# Side-chain chemistry at a minibinder interface with an ApaG domain

The binding site on this ApaG domain-containing protein from Akkermansia mixes exposed hydrophobic side chains with charged residues and open backbone groups. A binder has to cover the nonpolar surface while replacing the hydrogen bonds that polar groups give up when water is displaced.

Target sequence: MVLPLLTSLEVRLTPRSLYLRNEKLERMIRDDGRIPMPYNVSIRNAGDGAVRIIGKKWTVRSHEDGTQVIEGDELFGSRPLLCQGQIFAFNGLQMLRLPARIQLTLLVRDEAGILYHTDPVSLKW

Starting minibinder sequence: NPSAGILSAPYFDEDDDDDGDLDDERLLPVLKFMLAALEHGMGFADEESKETMMRRIRRLIKELKQ

Co-folded model of the target and the binder:
């Protein structure tokens, strides 16, 4: 039942800066109480064979809101196939009450149809 | 080129923020990025809160286009 770990798929989750200074936007954010926290995900296949990203698991922990898990069978509307050396990257956003931590784990499938997890990657604010 | 899936958003690349507040023209791309990110299932764990925020963003976008 436990999926093997695939370490040759290099996942990076890095914080980004988004310029949000505007009275209308700041009021909307303040009224909601969650802060937009932008990030970049970069996924590089350093392995020998192609892998397909077929699922994602975000674990979102907020001091104020507790822990929630967001799972899906796609990544940003896509199930990309990464050949050797290829990169799939995207910018995203979480709306969070701080302090908070996000963690990403991917579900991937190799050419033989074997399923793996990736190493979890995290950001905190 | 495997850059597919990258949202276009202004001011990500460590933009210098000494220019003051975004005007309406520059605010619009930021709102569109936020809406797109939420539409792809990111940003909230709670679907009701996400829908409420998306509705507010859509309303603000509509106001800026007037």
């Amino acid at each position: 039942m436990v999926l093997p770990l695939l370490t040759s798929l290099e996942v990076r989750l890095t914080p980004r800066s988004l310029y949000l200074r505007n009275e209308k936007l700041e009021r909307m954010i303040r009224d909601d109480g969650r802060i937009p926290m932008p990030y970049n995900v970069s996924i590089r296949n350093a392995g020998d064979g192609a892998v397909r990203i077929i699922g994602k698991k975000w674990t979102v922990r907020s001091h104020e809101d507790g822990t929630q898990v967001i799972e899906g069978d796609e990544l940003f509307g896509s199930r990309p196939l990464l050949c050797q050396g290829q990169i799939f990257a995207f910018n995203g956003l979480q709306m969070l009450r701080l302090p908070a931590r996000i963690q990403l784990t991917l579900l991937v499938r190799d050419e033989a149809g074997i399923l793996y997890h990736t190493d979890p990657v995290s950001l905190k604010w | 080129n495997p850059s597919a899936g990258i949202l276009s958003a202004p001011y990500f690349d460590e933009d210098d923020d000494d220019d003051g507040d975004l005007d309406d023209e520059r605010l619009l791309p930021v709102l569109k990025f936020m809406l797109a990110a939420l539409e792809h299932g990111m940003g909230f764990a709670d679907e009701e809160s996400k829908e409420t925020m998306m509705r507010r963003i859509r309303r603000l976008i509509k106001e800026l286009k007037q």

All structures here are predicted, and the changes in binding are computed from them rather than measured.

The 66-residue binder consists of a long N-terminal loop and two helices joined by a short connector. Each variant is built on, and compared with, the current lead, which at first is the starting design. Mutations always refer to the binder.

## The helices and adjoining loops

Asp24Glu/Val30Leu/Leu31Phe/Leu60Met is expected to reduce affinity sharply. In the starting design, the first three positions lie in helix 1 and only graze the target, while Leu60 in helix 2 rests against target Lys24. The variant cannot be placed reliably on the target. Larger side chains may disturb helix packing, but no single mutation can be blamed.

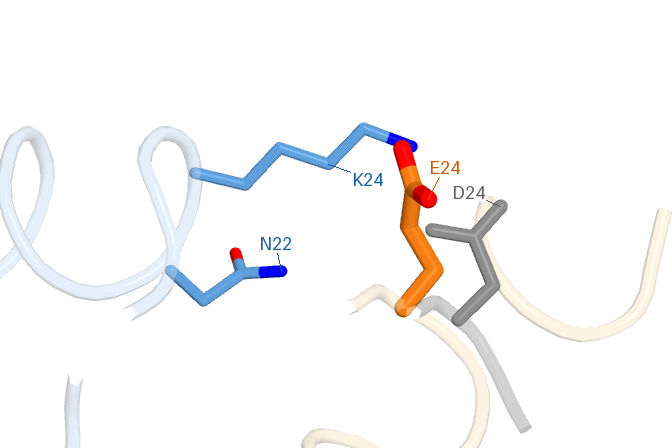
Asp24Glu is overlaid on the earlier pose, with the old side chain in gray, the new one in orange, and target Asn22 and Lys24 in blue. The close-ups each come from a single predicted structure, whose polar contacts are dashed; the discussion ignores those that don't recur across predictions.

Tyr11Phe improves predicted binding and becomes the current lead. The tyrosine, in the N-terminal loop, only brushes target Ser17, Leu18 and Tyr19. Phenylalanine settles against target Arg16, Leu18, Pro38 and Asn91, a site previously held by binder Phe12, which now forms a backbone hydrogen bond with target Ser17. Binder Ala9 and Pro10 also gain contacts. Removing the hydroxyl probably makes the ring easier to bury, allowing the loop to shift.

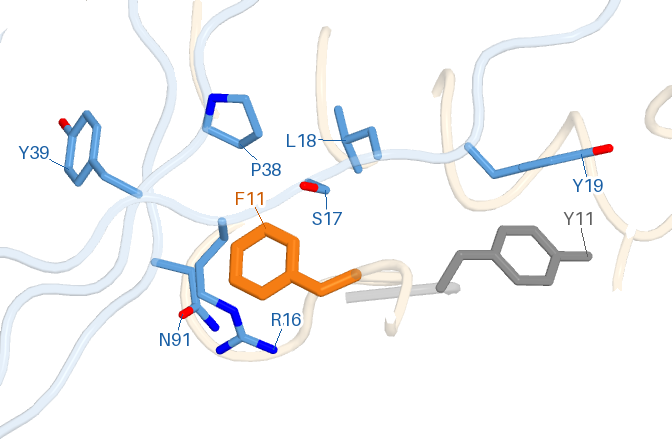
Tyr11Phe is shown with target Arg16, Ser17, Leu18, Pro38 and Asn91.

With Phe44Met, predicted binding is essentially unchanged, and the mutation is not kept. Either side chain at this connector position lies against target Arg34 and Met95, suggesting that a ring is unnecessary. New backbone hydrogen bonds from binder His40 and Met42 bring no evident benefit.

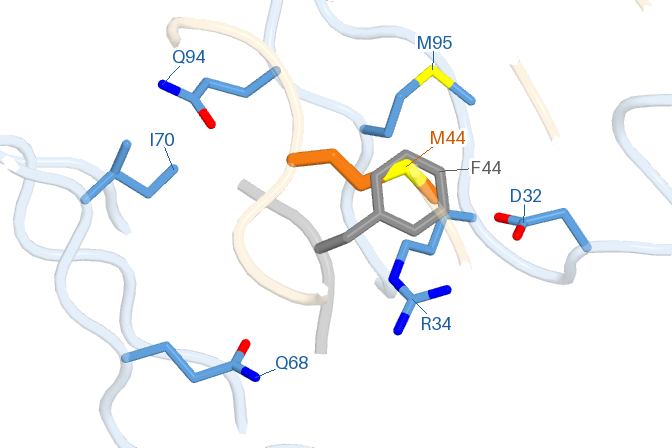
Phe44Met is shown with target Arg34, Gln94 and Met95.

Gly20Trp greatly reduces predicted binding. The backbone of this loop glycine hydrogen-bonds to target Tyr19, whereas the tryptophan variant has no dependable bound arrangement. The large indole may not fit where the loop runs close to the target.

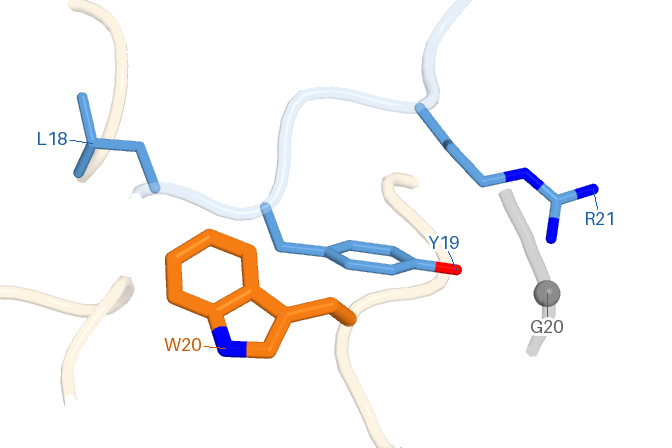
Gly20Trp is overlaid on the earlier pose beside target Leu18, Tyr19 and Arg21.

Gly43Glu is expected to reduce affinity substantially. The glutamate forms a salt bridge with target Lys56 and contacts target Trp58, but the glycine's backbone hydrogen bond to target Gln94 is lost, as is the contact of binder Phe33 with target Gly92. Glycine may permit a connector conformation that is worth more than the added charge pair.

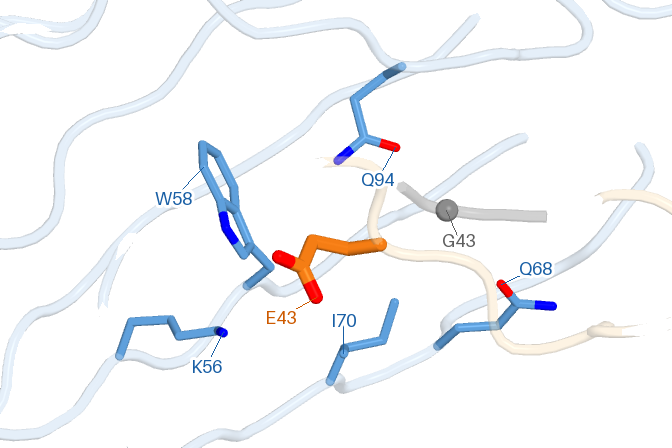
Gly43Glu is shown with target Lys56, Trp58 and Gln94.

For Phe12Leu/Gly20Trp/Leu60Trp, predicted binding falls steeply. In the current lead, Phe12 lies along target Ser17 to Tyr19, Gly20 bonds to target Tyr19, and Leu60 meets target Lys24. No reliable complex emerges for the variant. Gly20Trp does the same alone, so the result says little about the other two mutations.

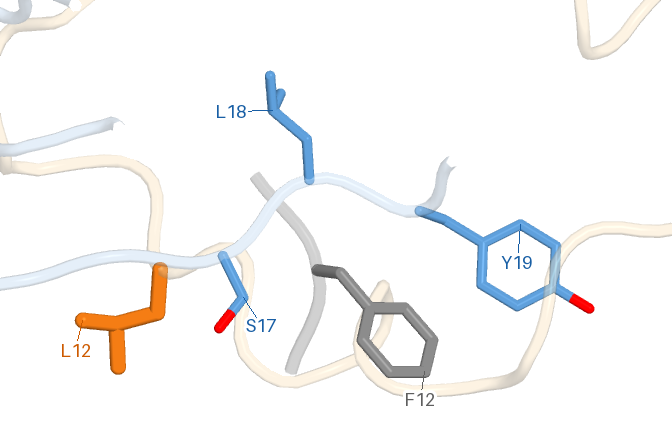
Phe12Leu is overlaid on the earlier pose beside target Ser17, Leu18 and Tyr19.

## The connector and the N-terminal loop

Gly5Asn/Phe44Gln/Ser49Phe is expected to enhance affinity and is carried forward. Asn5 hydrogen-bonds to target Asn40, where glycine had no stable partner, and Gln44 trades ring packing for a hydrogen bond to the backbone of target Met95. In helix 2, Phe49 spreads over target Asp32, Arg34 and Met95, a patch that serine hardly reached. Binder Asp46 also gains a salt bridge to target Arg34. Both added burial and new polar contacts may contribute.

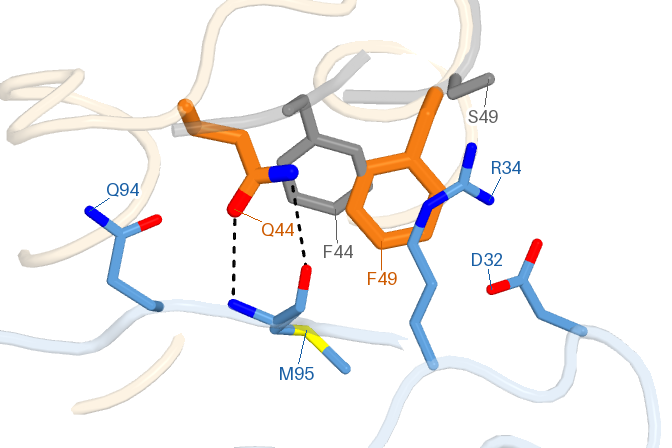
Phe44Gln/Ser49Phe is shown near target Asp32, Arg34, Gln94 and Met95, with the old binder overlaid on the new pose.

Gly20Asp/Asp21Gln/Leu22Trp/Gln44Val reduces predicted binding. Binder positions 20 and 21 disengage, giving up the hydrogen bond to target Tyr19 and the salt bridge to target Arg21. Trp22 still touches target Tyr19 but lacks leucine's backbone bonds to target Arg21 and Asn22, and Val44 offers target Met95 only nonpolar contact. The loss of these polar links is a plausible cause.

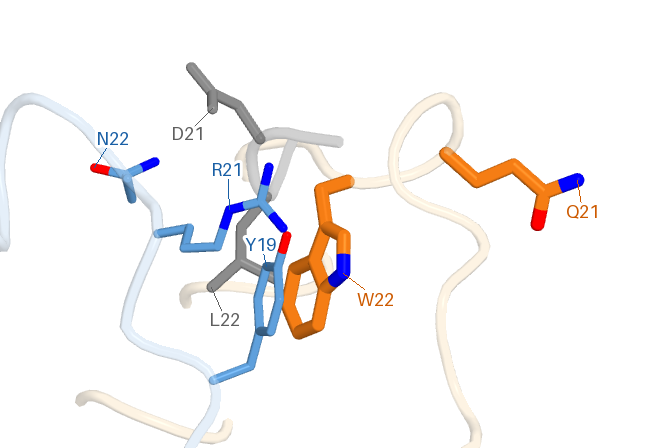
Asp21Gln/Leu22Trp is shown with target Tyr19, Arg21 and Asn22.

Ile6Leu/Val30Ser/Ala37Asp/Ala45Gly brings a large drop in predicted affinity. In the current lead, Ile6 sits among target Phe76, Phe88 and Phe90, Ala37 meets target Leu93, Ala45 meets target Gln68 and Ile70, and Val30 makes only glancing contact. The variant's placement is uncertain. A carboxylate facing leucine could be costly, although that mutation is not tested alone.

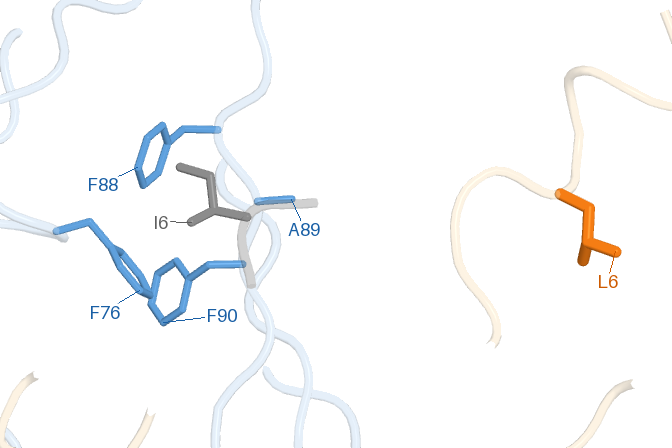
Ile6Leu is overlaid on the earlier pose beside target Phe76, Phe88, Ala89 and Phe90.

Gly20Ala leaves predicted binding about the same, and glycine stays. Alanine preserves the backbone hydrogen bond to target Tyr19. The position evidently accepts a methyl group, which suggests that the difficulty with tryptophan is its bulk.

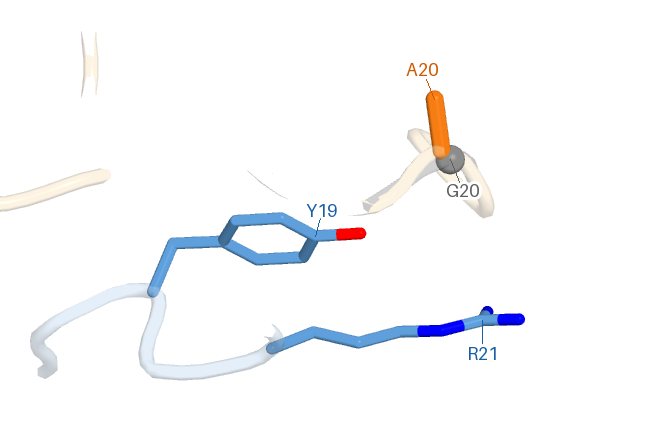
Gly20Ala is shown with target Tyr19 and Arg21.

With Ser3Asn/Phe12Val/Met42Glu/Ala45Pro, predicted binding is improved, and the variant becomes the current lead. Where Met42 simply lay against target Lys56 and Phe90, Glu42 forms a salt bridge with that lysine and hydrogen-bonds to target Trp58 and the backbone of target Phe76. Its own backbone bonds to target Tyr39. Val12 retains the backbone bond to target Ser17, Pro45 keeps alanine's contacts, and Asn3 exchanges a hydrogen bond for packing at target Ile87. The glutamate network is an attractive explanation, but the four effects cannot be separated.

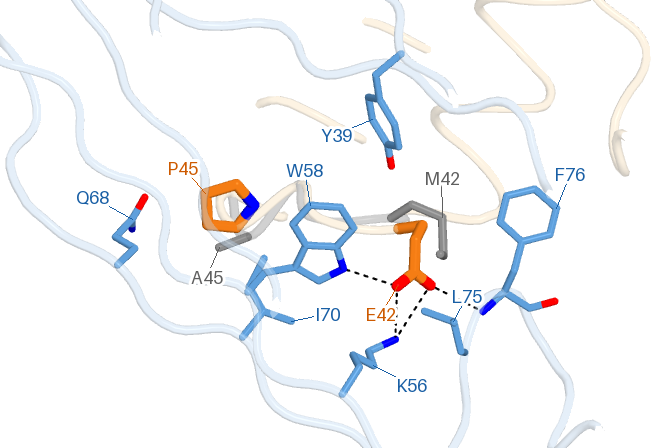
Met42Glu/Ala45Pro is shown with target Tyr39, Lys56, Trp58, Gln68, Ile70 and Phe76.

## The helical face and the loop preceding it

Leu27Tyr is expected to reduce affinity. Either residue at this helix 1 position contacts target Asn22 and Leu25. With tyrosine, however, binder Asp18 loses its backbone bond to target Tyr19 and binder Asp21 its salt bridge to target Arg21. The ring may displace the neighboring loop, a cost that a new salt bridge between binder Glu63 and target Lys24 apparently does not offset.

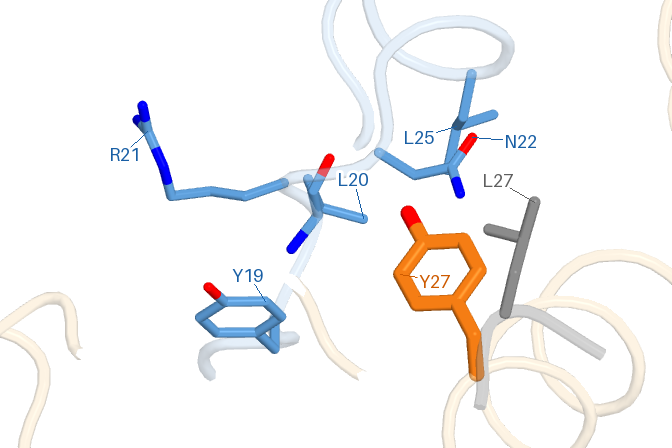
Leu27Tyr is shown with target Tyr19, Arg21, Asn22 and Leu25.

Asp21Glu has little effect on predicted binding and is not adopted. The longer side chain leaves target Arg21, touches target Asn22 and hydrogen-bonds to the backbone of target Glu23, close to that residue's negative charge. These changes seem to cancel, so the original salt bridge appears replaceable.

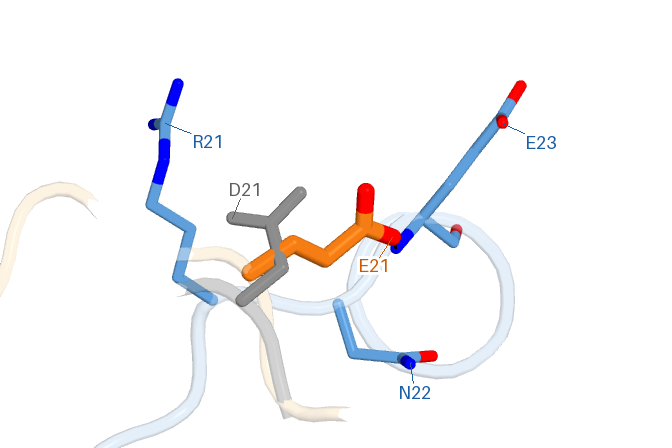
Asp21Glu is shown with target Arg21, Asn22 and Glu23.

For Asp16Glu/Leu22Ile/Phe33Trp, predicted binding is reduced. Glu16 gains a hydrogen bond to target Tyr19, and Ile22 preserves leucine's interactions. In helix 1, Trp33 adds target Pro38 to phenylalanine's contacts with target Leu18, Asn91, Gly92 and Leu93. The losses lie elsewhere: binder Asn5 releases target Asn40, and binder Ile6 releases target Phe88 and Ala89. The larger ring may unsettle the N-terminal segment, though its role is not isolated.

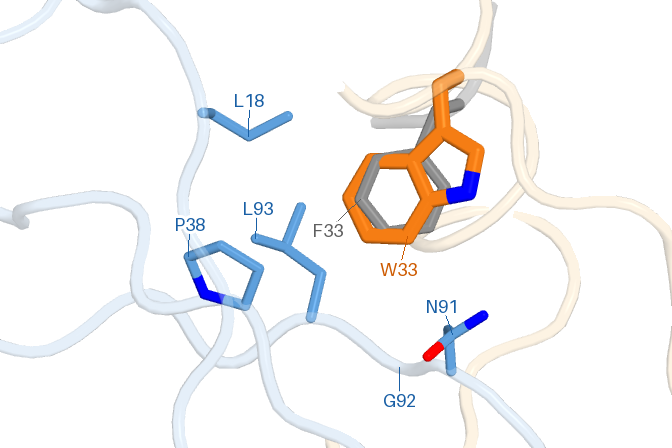
Phe33Trp is shown with target Leu18, Pro38, Asn91, Gly92 and Leu93.

Asn3Ser/Asn5Asp/Ile6Ala/Val12Leu lowers expected affinity. Leu12 adds contact with target Tyr19, but binder positions 3, 5 and 6 no longer hold the target steadily. Isoleucine's packing against the target phenylalanines disappears together with its backbone bonds to target Ala89 and Asn91. Alanine may be too small to anchor this segment, although the neighboring mutations could share responsibility.

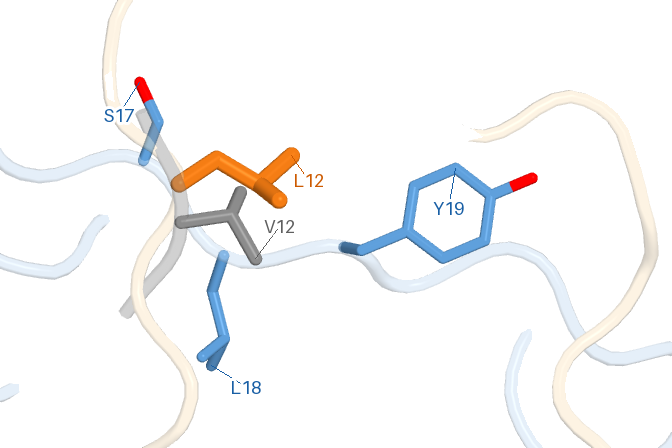
Val12Leu is shown with target Ser17, Leu18 and Tyr19.

Met53Tyr reduces predicted binding. Methionine reaches from helix 2 to target Met28, Asp32 and Met95. Tyrosine misses target Met28, and binder Met34 also loses touch with target Met95. A flexible chain probably follows this methionine-rich surface better than a rigid ring does.

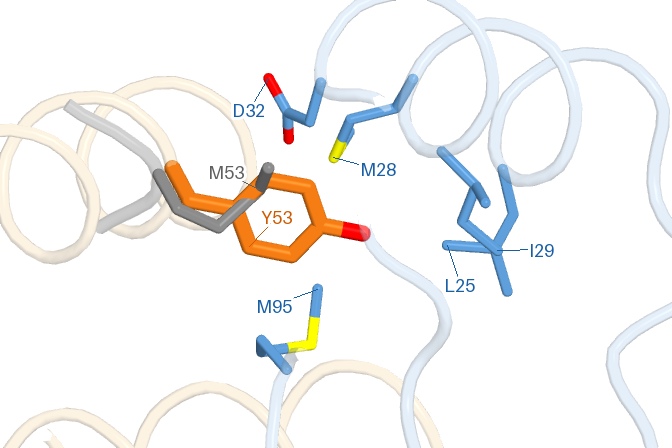
Met53Tyr is shown with target Met28, Asp32 and Met95.

Phe33Tyr is expected to weaken binding. Tyrosine stays against target Leu18 and hydrogen-bonds to the backbone of target Gly92, but loses the packing along target Asn91 to Leu93. Accommodating the hydroxyl seems to draw the ring away from a closely fitting surface.

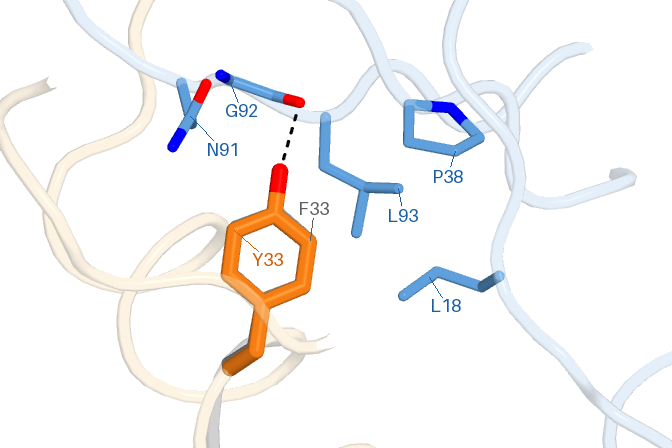
Phe33Tyr is shown with target Leu18, Asn91, Gly92 and Leu93.

With Leu27Phe, predicted affinity declines. Contact with target Asn22 and Leu25 persists, but binder Asp21 loses its salt bridge and binder Leu22 its backbone bonds to target Arg21 and Asn22. Because tyrosine also disturbs this loop, ring bulk is a likelier cause than the hydroxyl.

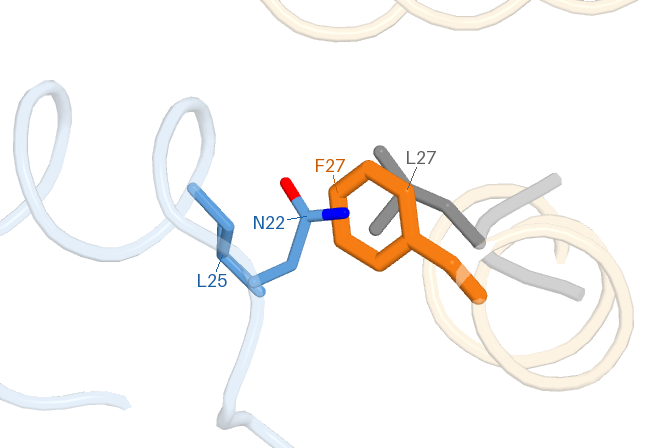
Leu27Phe is shown with target Asn22 and Leu25.

## The interface as a whole

The best design combines Ser3Asn/Gly5Asn/Tyr11Phe/Phe12Val/Met42Glu/Phe44Gln/Ala45Pro/Ser49Phe. Its predicted binding is far better than that of the starting design, and its interface is modelled with confidence.

Final sequence: NPNANILSAPFVDEDDDDDGDLDDERLLPVLKFMLAALEHGEGQPDEEFKETMMRRIRRLIKELKQ

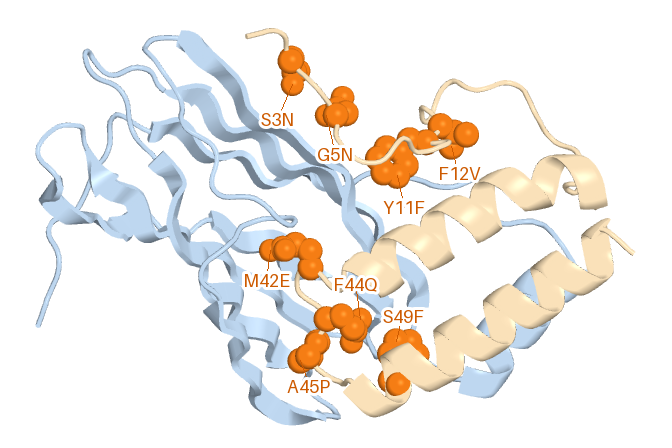
The final complex is shown with the target in pale blue, the binder in pale orange, and side chains that differ from the start as orange spheres.

The predictions favor hydrophobic side chains matched in shape to each patch. The clearest cases are binder Phe11 and Phe33, both near target Leu18 and Asn91, along with Leu27 against target Leu25 and Met53 between target Met28 and Met95. Combined mutations give less direct support to Ile6 on the target's phenylalanine cluster, Phe49 over target Arg34 and Met95, and a small nonpolar residue at binder position 37.

The favored polar contacts include backbone hydrogen bonds from binder positions 6, 12, 20, 22 and 43, with glycine or alanine at 20 and glycine at 43. A glutamate paired with target Lys56 appears suitable at binder position 42 but is strongly disfavored at 43. The predictions also argue against tyrosine at binder positions 11, 33 and 53, aromatic rings at 27 and tryptophan at 20. More generally, they favor a new contact only when the surrounding packing and backbone bonds remain largely intact.